A Nanobody Against the UPF0235 Protein EA377_13595

The target was the UPF0235 protein EA377_13595 from Phycisphaerae, possibly just one domain of it.

Target sequence: MQRQFSMRHRPGICLNREAGASWPYTEPMRIEADGEDVLLWIKAVPGASRDQVAGTVGARLKVRTSAPPEGGKANKAICNVIAAALGRKPREVSIESGATNPEKIIRIARATVDDVHQRLAEVGA

Starting nanobody, numbered sequentially rather than by an antibody scheme: QVQLQESGGGLVQAGGSLRLSCAASGSVISLGDVTWYRQAPGKQREWVATMSSSGNKLYASSVEGRFTLSRDNAKNTVYLQMNSLKPEDTAVYYCNLWLGGKNYWGQGTQVTVSS

The two are predicted to dock like this:
Amino acid sequence: MQRQFSMRHRPGICLNREAGASWPYTEPMRIEADGEDVLLWIKAVPGASRDQVAGTVGARLKVRTSAPPEGGKANKAICNVIAAALGRKPREVSIESGATNPEKIIRIARATVDDVHQRLAEVGA
Amino acid sequence: QVQLQESGGGLVQAGGSLRLSCAASGSVISLGDVTWYRQAPGKQREWVATMSSSGNKLYASSVEGRFTLSRDNAKNTVYLQMNSLKPEDTAVYYCNLWLGGKNYWGQGTQVTVSS
């Protein structure tokens, strides 16, 4: 079951755009339990016409934003988009770390890794 | 096979400092994300800080401003400088490398902060 629904490929293989060689499979998205919550590693990618969950970059959920990810303006939009993707209220999703950084860690309150993973797979992440 | 070794733990008075090291076998420390976790007795393991492969540094709110990550690629090592330590920082600290979809773990190093 560990690789079956969102990871068509074996763990331990990643696609690195700088490496010049492709691994045979996509690296699994990093989603980890932290107490009763879940931490989700993301990469905010600027330049979109609207905010959206848009697949992955390496092990990170890619979240497209219309605002620069370093300036903090994108943070509320990112949390709202992720909450919507998970079927959760915006207040249940927060920036754990990286408020001024395109690489962010998102906290999802009172969640399980399996549920978050399944919900993100359902929306095409 | 990647192996990680933590060092630098010990007993320290509240308000004191320690520097933890996470050394990897081989030249891989900058190729993945290096994460410090900690686990106190009877508690679930918690995330502390992450040094991304690109060098970005992310901290749990409980340690931000007190803990600092750095990386020495020549020594294949990530450091966690822990300042202003509190009794609630007492835990076994684990280094993790996420690389190629796999977690590589060190053995842990004990940090004990006495009041």
């Amino acid at each position: 079951m560990q690789r079956q629904f969102s990871m068509r490929h074996r763990p331990g293989i990643c696609l690195n755009r700088e490496a010049g060689a492709s691994w045979p499979y996509t690296e699994p998205m990093r989603i980890e339990a932290d107490g009763e919550d879940v931490l989700l590693w993301i990469k905010a990618v600027p330049g979109a016409s609207r905010d959206q969950v848009a697949g992955t970059v390496g092990a990170r959920l890619k979240v497209r934003t219309s605002a620069p990810p370093e300036g903090g303006k994108a943070n509320k939009a990112i949390c709202n988009v992720i909450a919507a993707a998970l079927g959760r209220k915006p207040r249940e999703v927060s920036i754990e770390s990286g408020a001024t950084n395109p690489e962010k860690i998102i906290r999802i309150a009172r969640a399980t890794v399996d549920d978050v993973h399944q919900r993100l797979a359902e929306v095409g992440a | 096979q990647v192996q990680l070794q933590e060092s630098g733990g010990g007993l320290v008075q509240a308000g004191g400092s320690l520097r933890l090291s996470c050394a990897a076998s081989g030249s891989v420390i900058s190729l993945g994300d290096v994460t410090w976790y900690r686990q106190a007795p009877g508690k679930q393991r918690e995330w502390v800080a992450t040094m991304s492969s690109s060098g970005n540094k992310l901290y749990a709110s409980s340690v931000e401003g007190r803990f600092t990550l750095s990386r020495d690629n020549a020594k294949n090592t990530v450091y966690l400088q822990m300042n202003s330590l509190k009794p609630e920082d007492t835990a076994v600290y684990y280094c993790n490398l996420w690389l190629g979809g796999k977690n590589y773990w060190g053995q842990g190093t004990q940090v004990t902060v006495s009041s």

All structures and binding effects described here were predicted, and none was measured.

The first round changed L to A at position 58, in the nanobody's CDR2, where the leucine had rested against the target's S97 and I105. The mutation was heavily disfavored by the calculation, and the starting design remained the incumbent. No reliable binding arrangement emerged. Alanine was probably too short to cover the greasy side chain of I105.

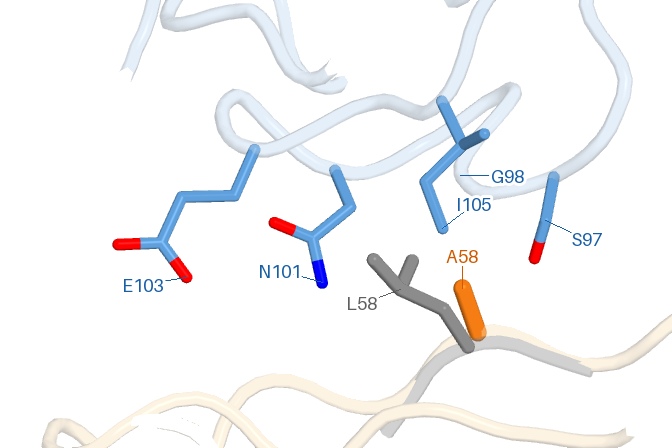
L to A at position 58, superposed near target S97 and I105, with the old side chain gray, the new one orange and target residues blue. Only one of the repeated predictions is pictured each time, with dashes for its possible hydrogen bonds; some don't hold up in repeat predictions, and the text doesn't count them.

Round two changed G to V at position 100, in CDR3. The glycine had only grazed the target's Y25 and E27. Predicted binding was stronger, and the valine was carried forward. It merely brushed E27, so contacts did not explain the gain. Valine allows a backbone less freedom than glycine does, and it may have steadied the loop.

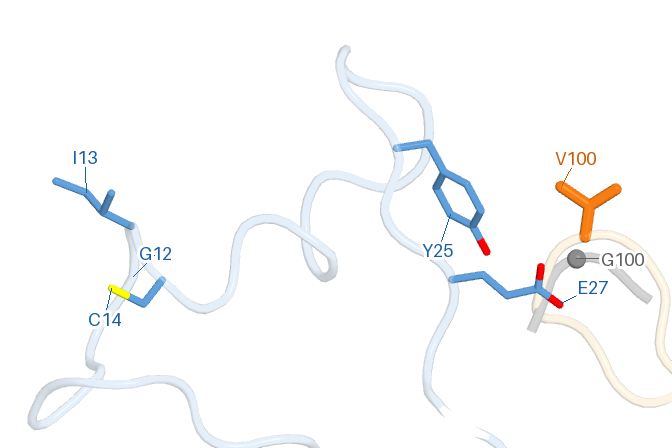
G to V at position 100, near target Y25 and E27.

Next came T to E at position 35, in CDR1, where the threonine had hydrogen-bonded to the target's R30. This variant underperformed badly in silico and was dropped. The model could not place it with confidence. Glutamate can pair with arginine, but its longer side chain may not have fitted here, and the target's acidic E32 lay nearby.

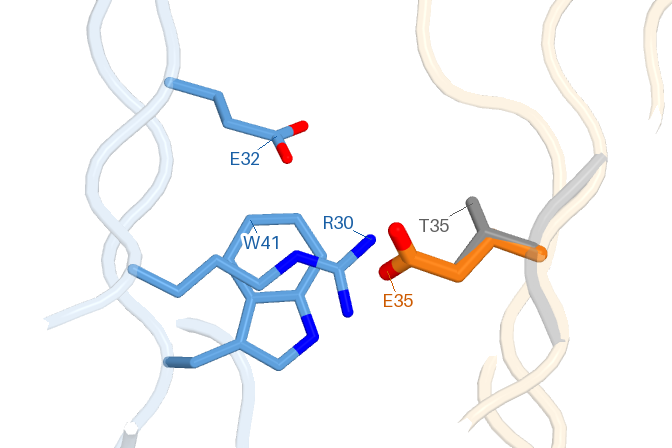
T to E at position 35, superposed near target R30, E32 and W41.

Round four changed W to Q at position 98, in CDR3. The tryptophan had hydrogen-bonded to the target's E27 and lain against its P28, R30 and A59. The variant came out behind in the prediction, so tryptophan stayed. The nanobody bound in a different pose, with the glutamine touching and hydrogen-bonding to R30. A slim amide apparently could not replace a broad ring that spanned the whole patch.

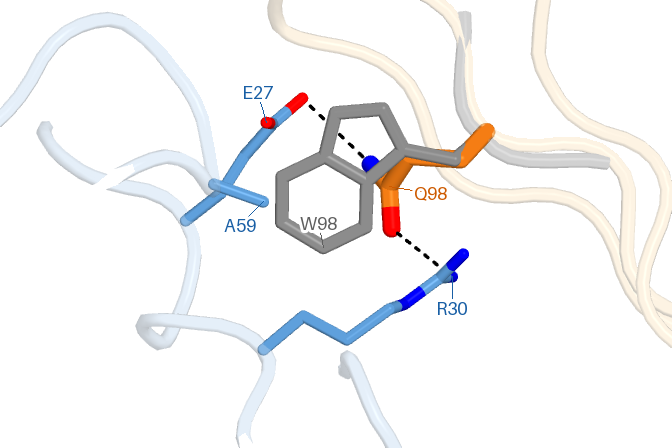
W to Q at position 98, superposed near target E27, R30 and A59.

Round five changed T to Y at position 35, again replacing the threonine that bonded to the target's R30. Predicted binding was far weaker, and the incumbent stood. No dependable pose was found. Tyrosine keeps a hydroxyl but carries it much farther from the backbone. Together with the glutamate result, this suggested a site with room only for a short side chain.

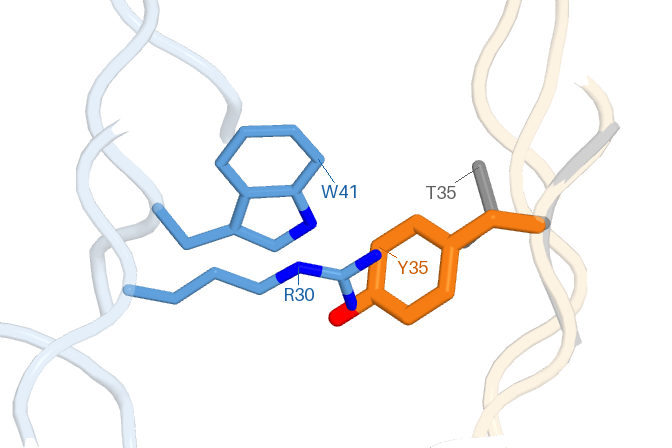
T to Y at position 35, superposed near target R30 and W41.

In round six the mutation was L to W at position 58, the leucine lying on the target's S97 and I105. It came out far behind in the prediction and was discarded. The placement of the nanobody became uncertain. With both a smaller and a larger hydrophobic residue faring poorly, leucine's size and shape seemed to matter as much as its greasiness.

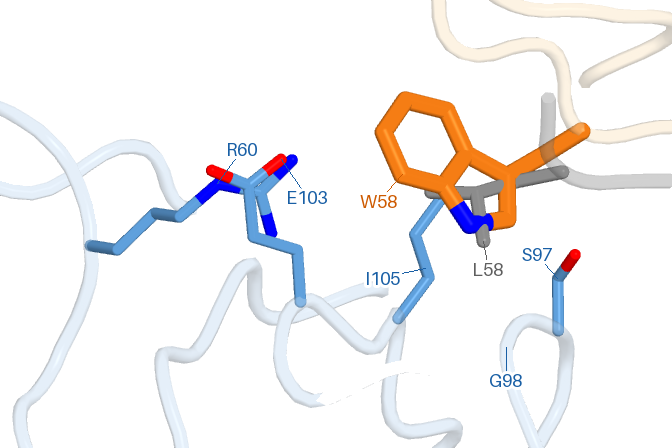
L to W at position 58, near target S97, G98, E103 and I105.

Round seven changed T to I at position 50, in CDR2, where the threonine had made only faint contact with the target's W41. The calculation disfavored it, and threonine was retained. The isoleucine did pack against the target's W41 and I105, but the pose shifted. The nanobody's L58 reached target N101, and its W47 gained a hydrogen bond to target E96. However, W47 lost its backbone bond to target D34 and its packing against L39 and W41. The extra bulk probably cost a neighbor more than it gained locally.

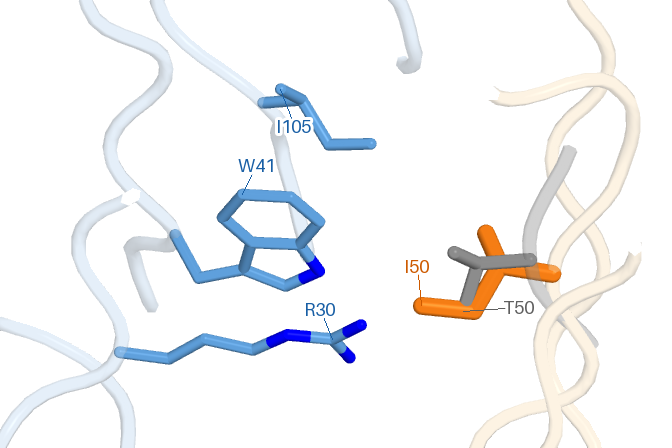
T to I at position 50, near target R30, W41 and I105.

Round eight brought Y to Q at position 59, in CDR2. The tyrosine had held the target's S97 through a backbone hydrogen bond. This variant outperformed the incumbent in silico and took its place, now carrying V100 and Q59. The glutamine made the same backbone bond, so the contacts left the improvement unexplained. Shedding the large ring may have mattered more than adding the amide.

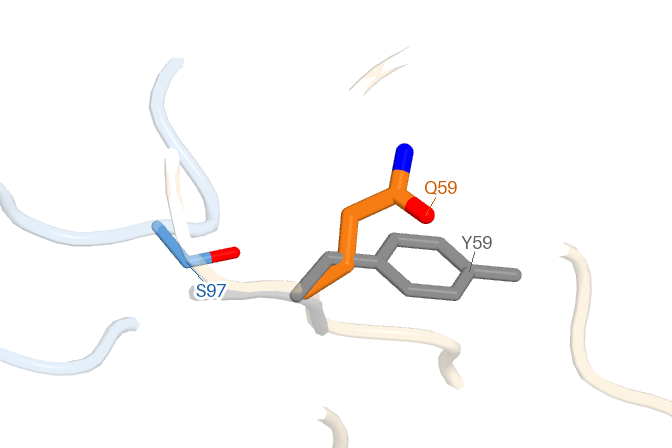
Y to Q at position 59, beside target S97.

Then came S to A at position 52, a CDR2 serine that had hydrogen-bonded to the target's E103. The variant underperformed by a wide margin in silico and was set aside. The nanobody adopted another pose, in which the alanine had no lasting contact with the target. Since alanine is serine without its hydroxyl, that group's bond to the carboxylate likely helped hold the loop in register.

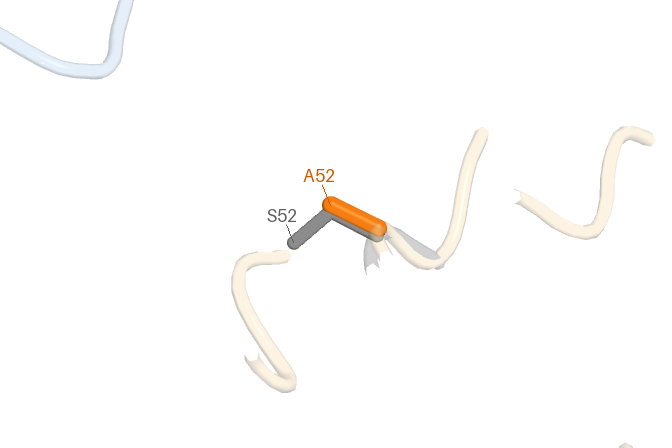
S to A at position 52, superposed, with no target residue close enough to be drawn.

Round ten changed N to R at position 103 of the nanobody, a CDR3 position that had made no persistent contact with the target. The mutation was favored by the calculation and joined V100 and Q59 in the incumbent. The arginine lay against the target's E32 and formed a salt bridge with it. It also came near the like-charged target R30, and the nanobody's Q44 lost its contact with target G35. The new charge pair evidently outweighed those costs.

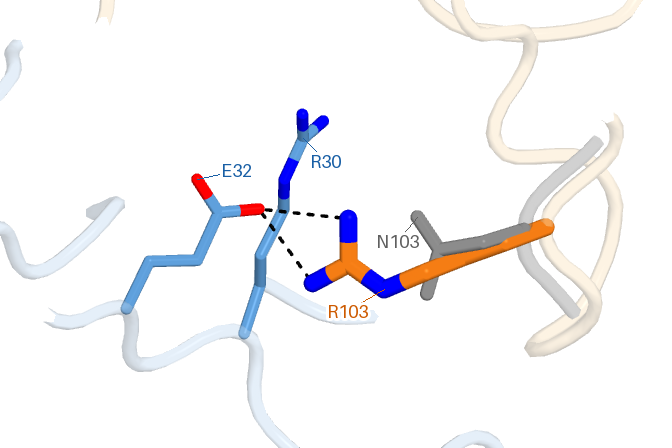
N to R at position 103, near target R30 and E32.

Round eleven changed D to S at position 33, in CDR1. The aspartate had formed salt bridges with the target's R30 and R60. Predicted binding was much weaker, so aspartate stayed. The model found no convincing arrangement for the complex. Serine can hydrogen-bond but has no charge, and these arginines probably needed a negative partner.

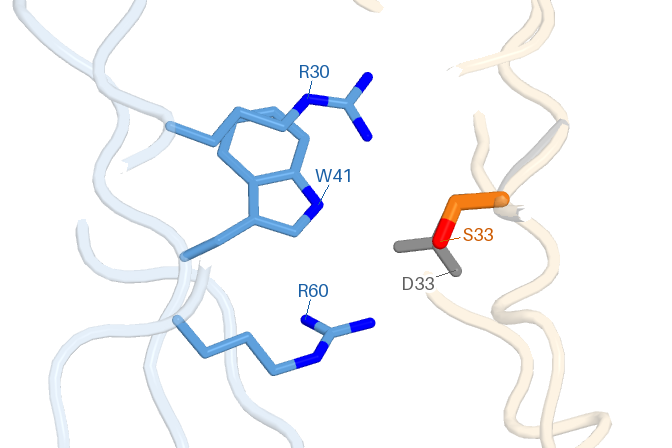
D to S at position 33, superposed near target R30, W41 and R60.

Round twelve tried W to Y at position 98, where the tryptophan still bonded to the target's E27 and covered its P28, R30 and A59. The variant underperformed in silico and was not kept. Tyrosine preserved the packing on target R30 and A59 and hydrogen-bonded to the backbone of P28, but the bond to E27 was gone. The smaller ring seemed to do only part of tryptophan's job.

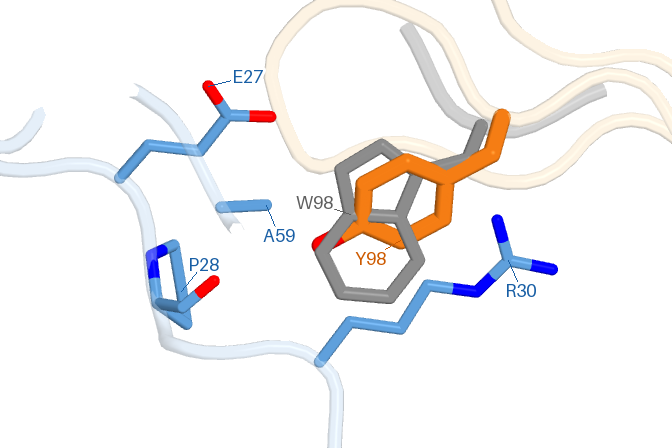
W to Y at position 98, near target E27, P28, R30 and A59.

Round thirteen changed W to M at position 98, replacing the same ring over the target's E27, P28, R30 and A59. The calculation strongly disfavored it, leaving the incumbent in place. No trustworthy pose resulted. Methionine is hydrophobic, but it offers neither a flat face nor a hydrogen-bond donor, and the site likely used both.

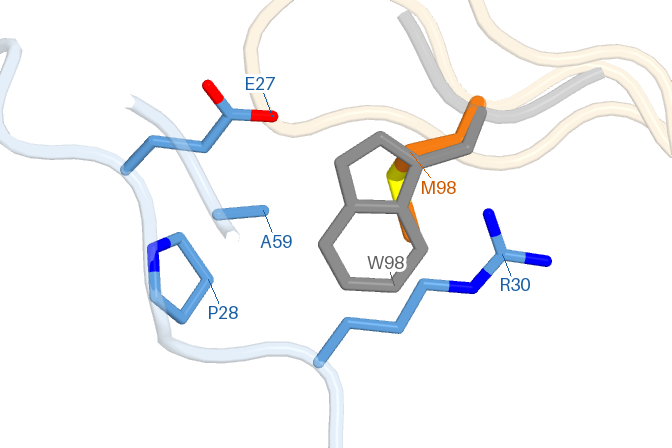
W to M at position 98, superposed near target E27, P28, R30 and A59.

In round fourteen the mutation was Q to A at position 59 of the nanobody, whose glutamine had a backbone hydrogen bond with the target's S97. The two designs came out about level in the prediction, and glutamine was retained. Alanine kept the bond, as tyrosine and glutamine had. This supported the idea that the main chain did the work here and the amide added little.

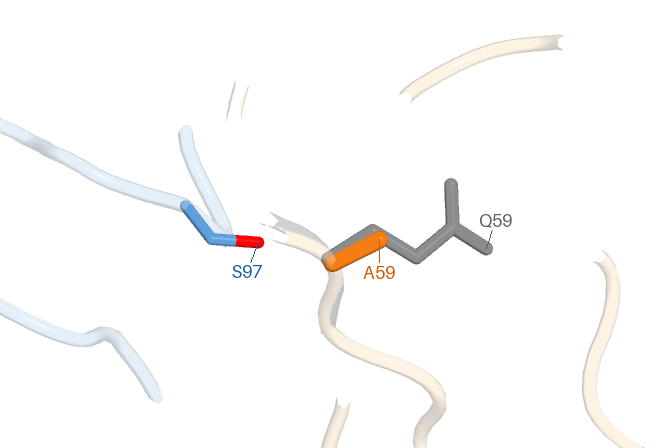
Q to A at position 59, beside target S97.

Round fifteen repeated T to I at position 50, now in the design carrying Q59 and R103, where the threonine lightly touched the target's W41 and I105. This time predicted binding was far weaker, and threonine again stayed. The isoleucine packed on target W41, while the nanobody's W47 once more gave up that residue and its backbone bond to D34, gaining a bond to E96. The nanobody's N56 lost its hydrogen bond to target N101, although N56 and L58 picked up packing on target E103 and G98, respectively. In both backgrounds, the larger residue appeared to unseat W47.

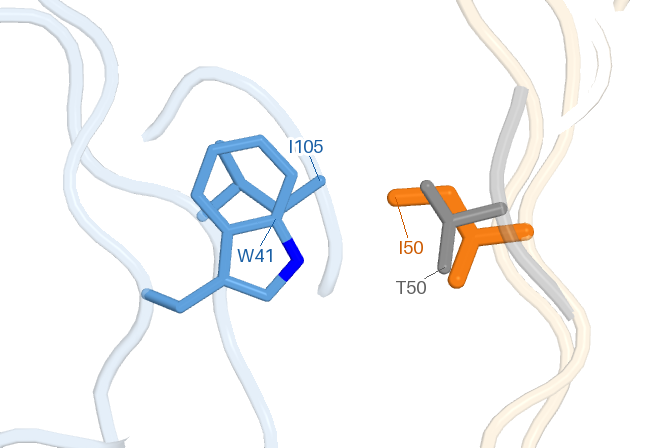
T to I at position 50, near target W41 and I105.

Round sixteen changed W to L at position 98, the tryptophan that bonded to the target's E27 and packed on its P28, R30 and A59. The variant came out far behind in the prediction and was dropped. Its position on the target could not be settled. Leucine and methionine both fared worse than glutamine and tyrosine, each of which had found a hydrogen bond, so hydrophobic bulk alone seemed insufficient.

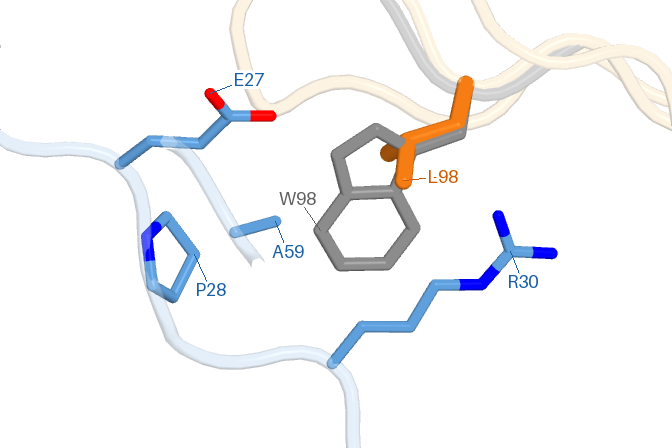
W to L at position 98, superposed near target E27, P28, R30 and A59.

The best design overall was the incumbent from round ten, combining G to V at position 100, Y to Q at position 59 and N to R at position 103. It far outperformed the starting nanobody in silico, and its interface was predicted with confidence.

Final sequence: QVQLQESGGGLVQAGGSLRLSCAASGSVISLGDVTWYRQAPGKQREWVATMSSSGNKLQASSVEGRFTLSRDNAKNTVYLQMNSLKPEDTAVYYCNLWLVGKRYWGQGTQVTVSS

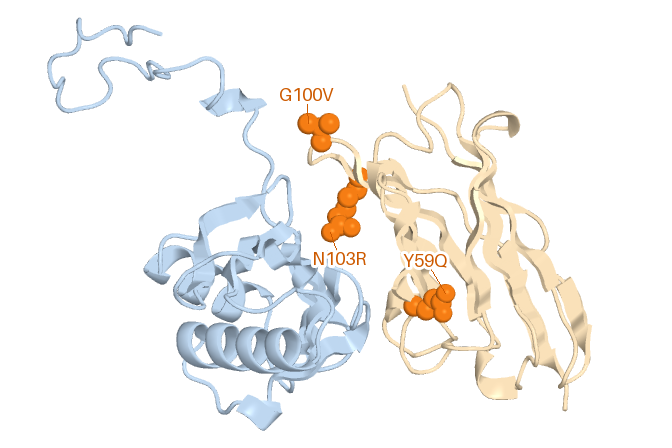
The whole final complex, with the target pale blue, the nanobody pale orange and the side chains that differ from the start as orange spheres.

So what did this target want from a binder? Around its R30, R60 and E32, the predictions favored matched charges and well-placed polar groups: an acidic D33 for the arginines, a short hydroxyl-bearing T35 for R30, and a long, basic R103 for E32. Over the target's E27, P28, R30 and A59, they favored W98, a broad ring that could also donate a hydrogen bond. Along the target's S97, E103 and I105, they favored the hydroxyl of S52 and the medium-sized hydrophobic L58.

The nanobody's Y37, W47, S54, N56, S61 and G101 also supported the modelled interface, though none was mutated. Position 59 bound through its backbone, with glutamine preferred to tyrosine and alanine about equal to glutamine. Valine was preferred to glycine at position 100 despite little contact.

The predictions argued against removing the charge at 33 or the hydroxyl at 52, enlarging 35 or 50, resizing 58, or replacing the tryptophan at 98. They favored preserving those anchors and seeking gains at positions whose side chains had little hold on the target.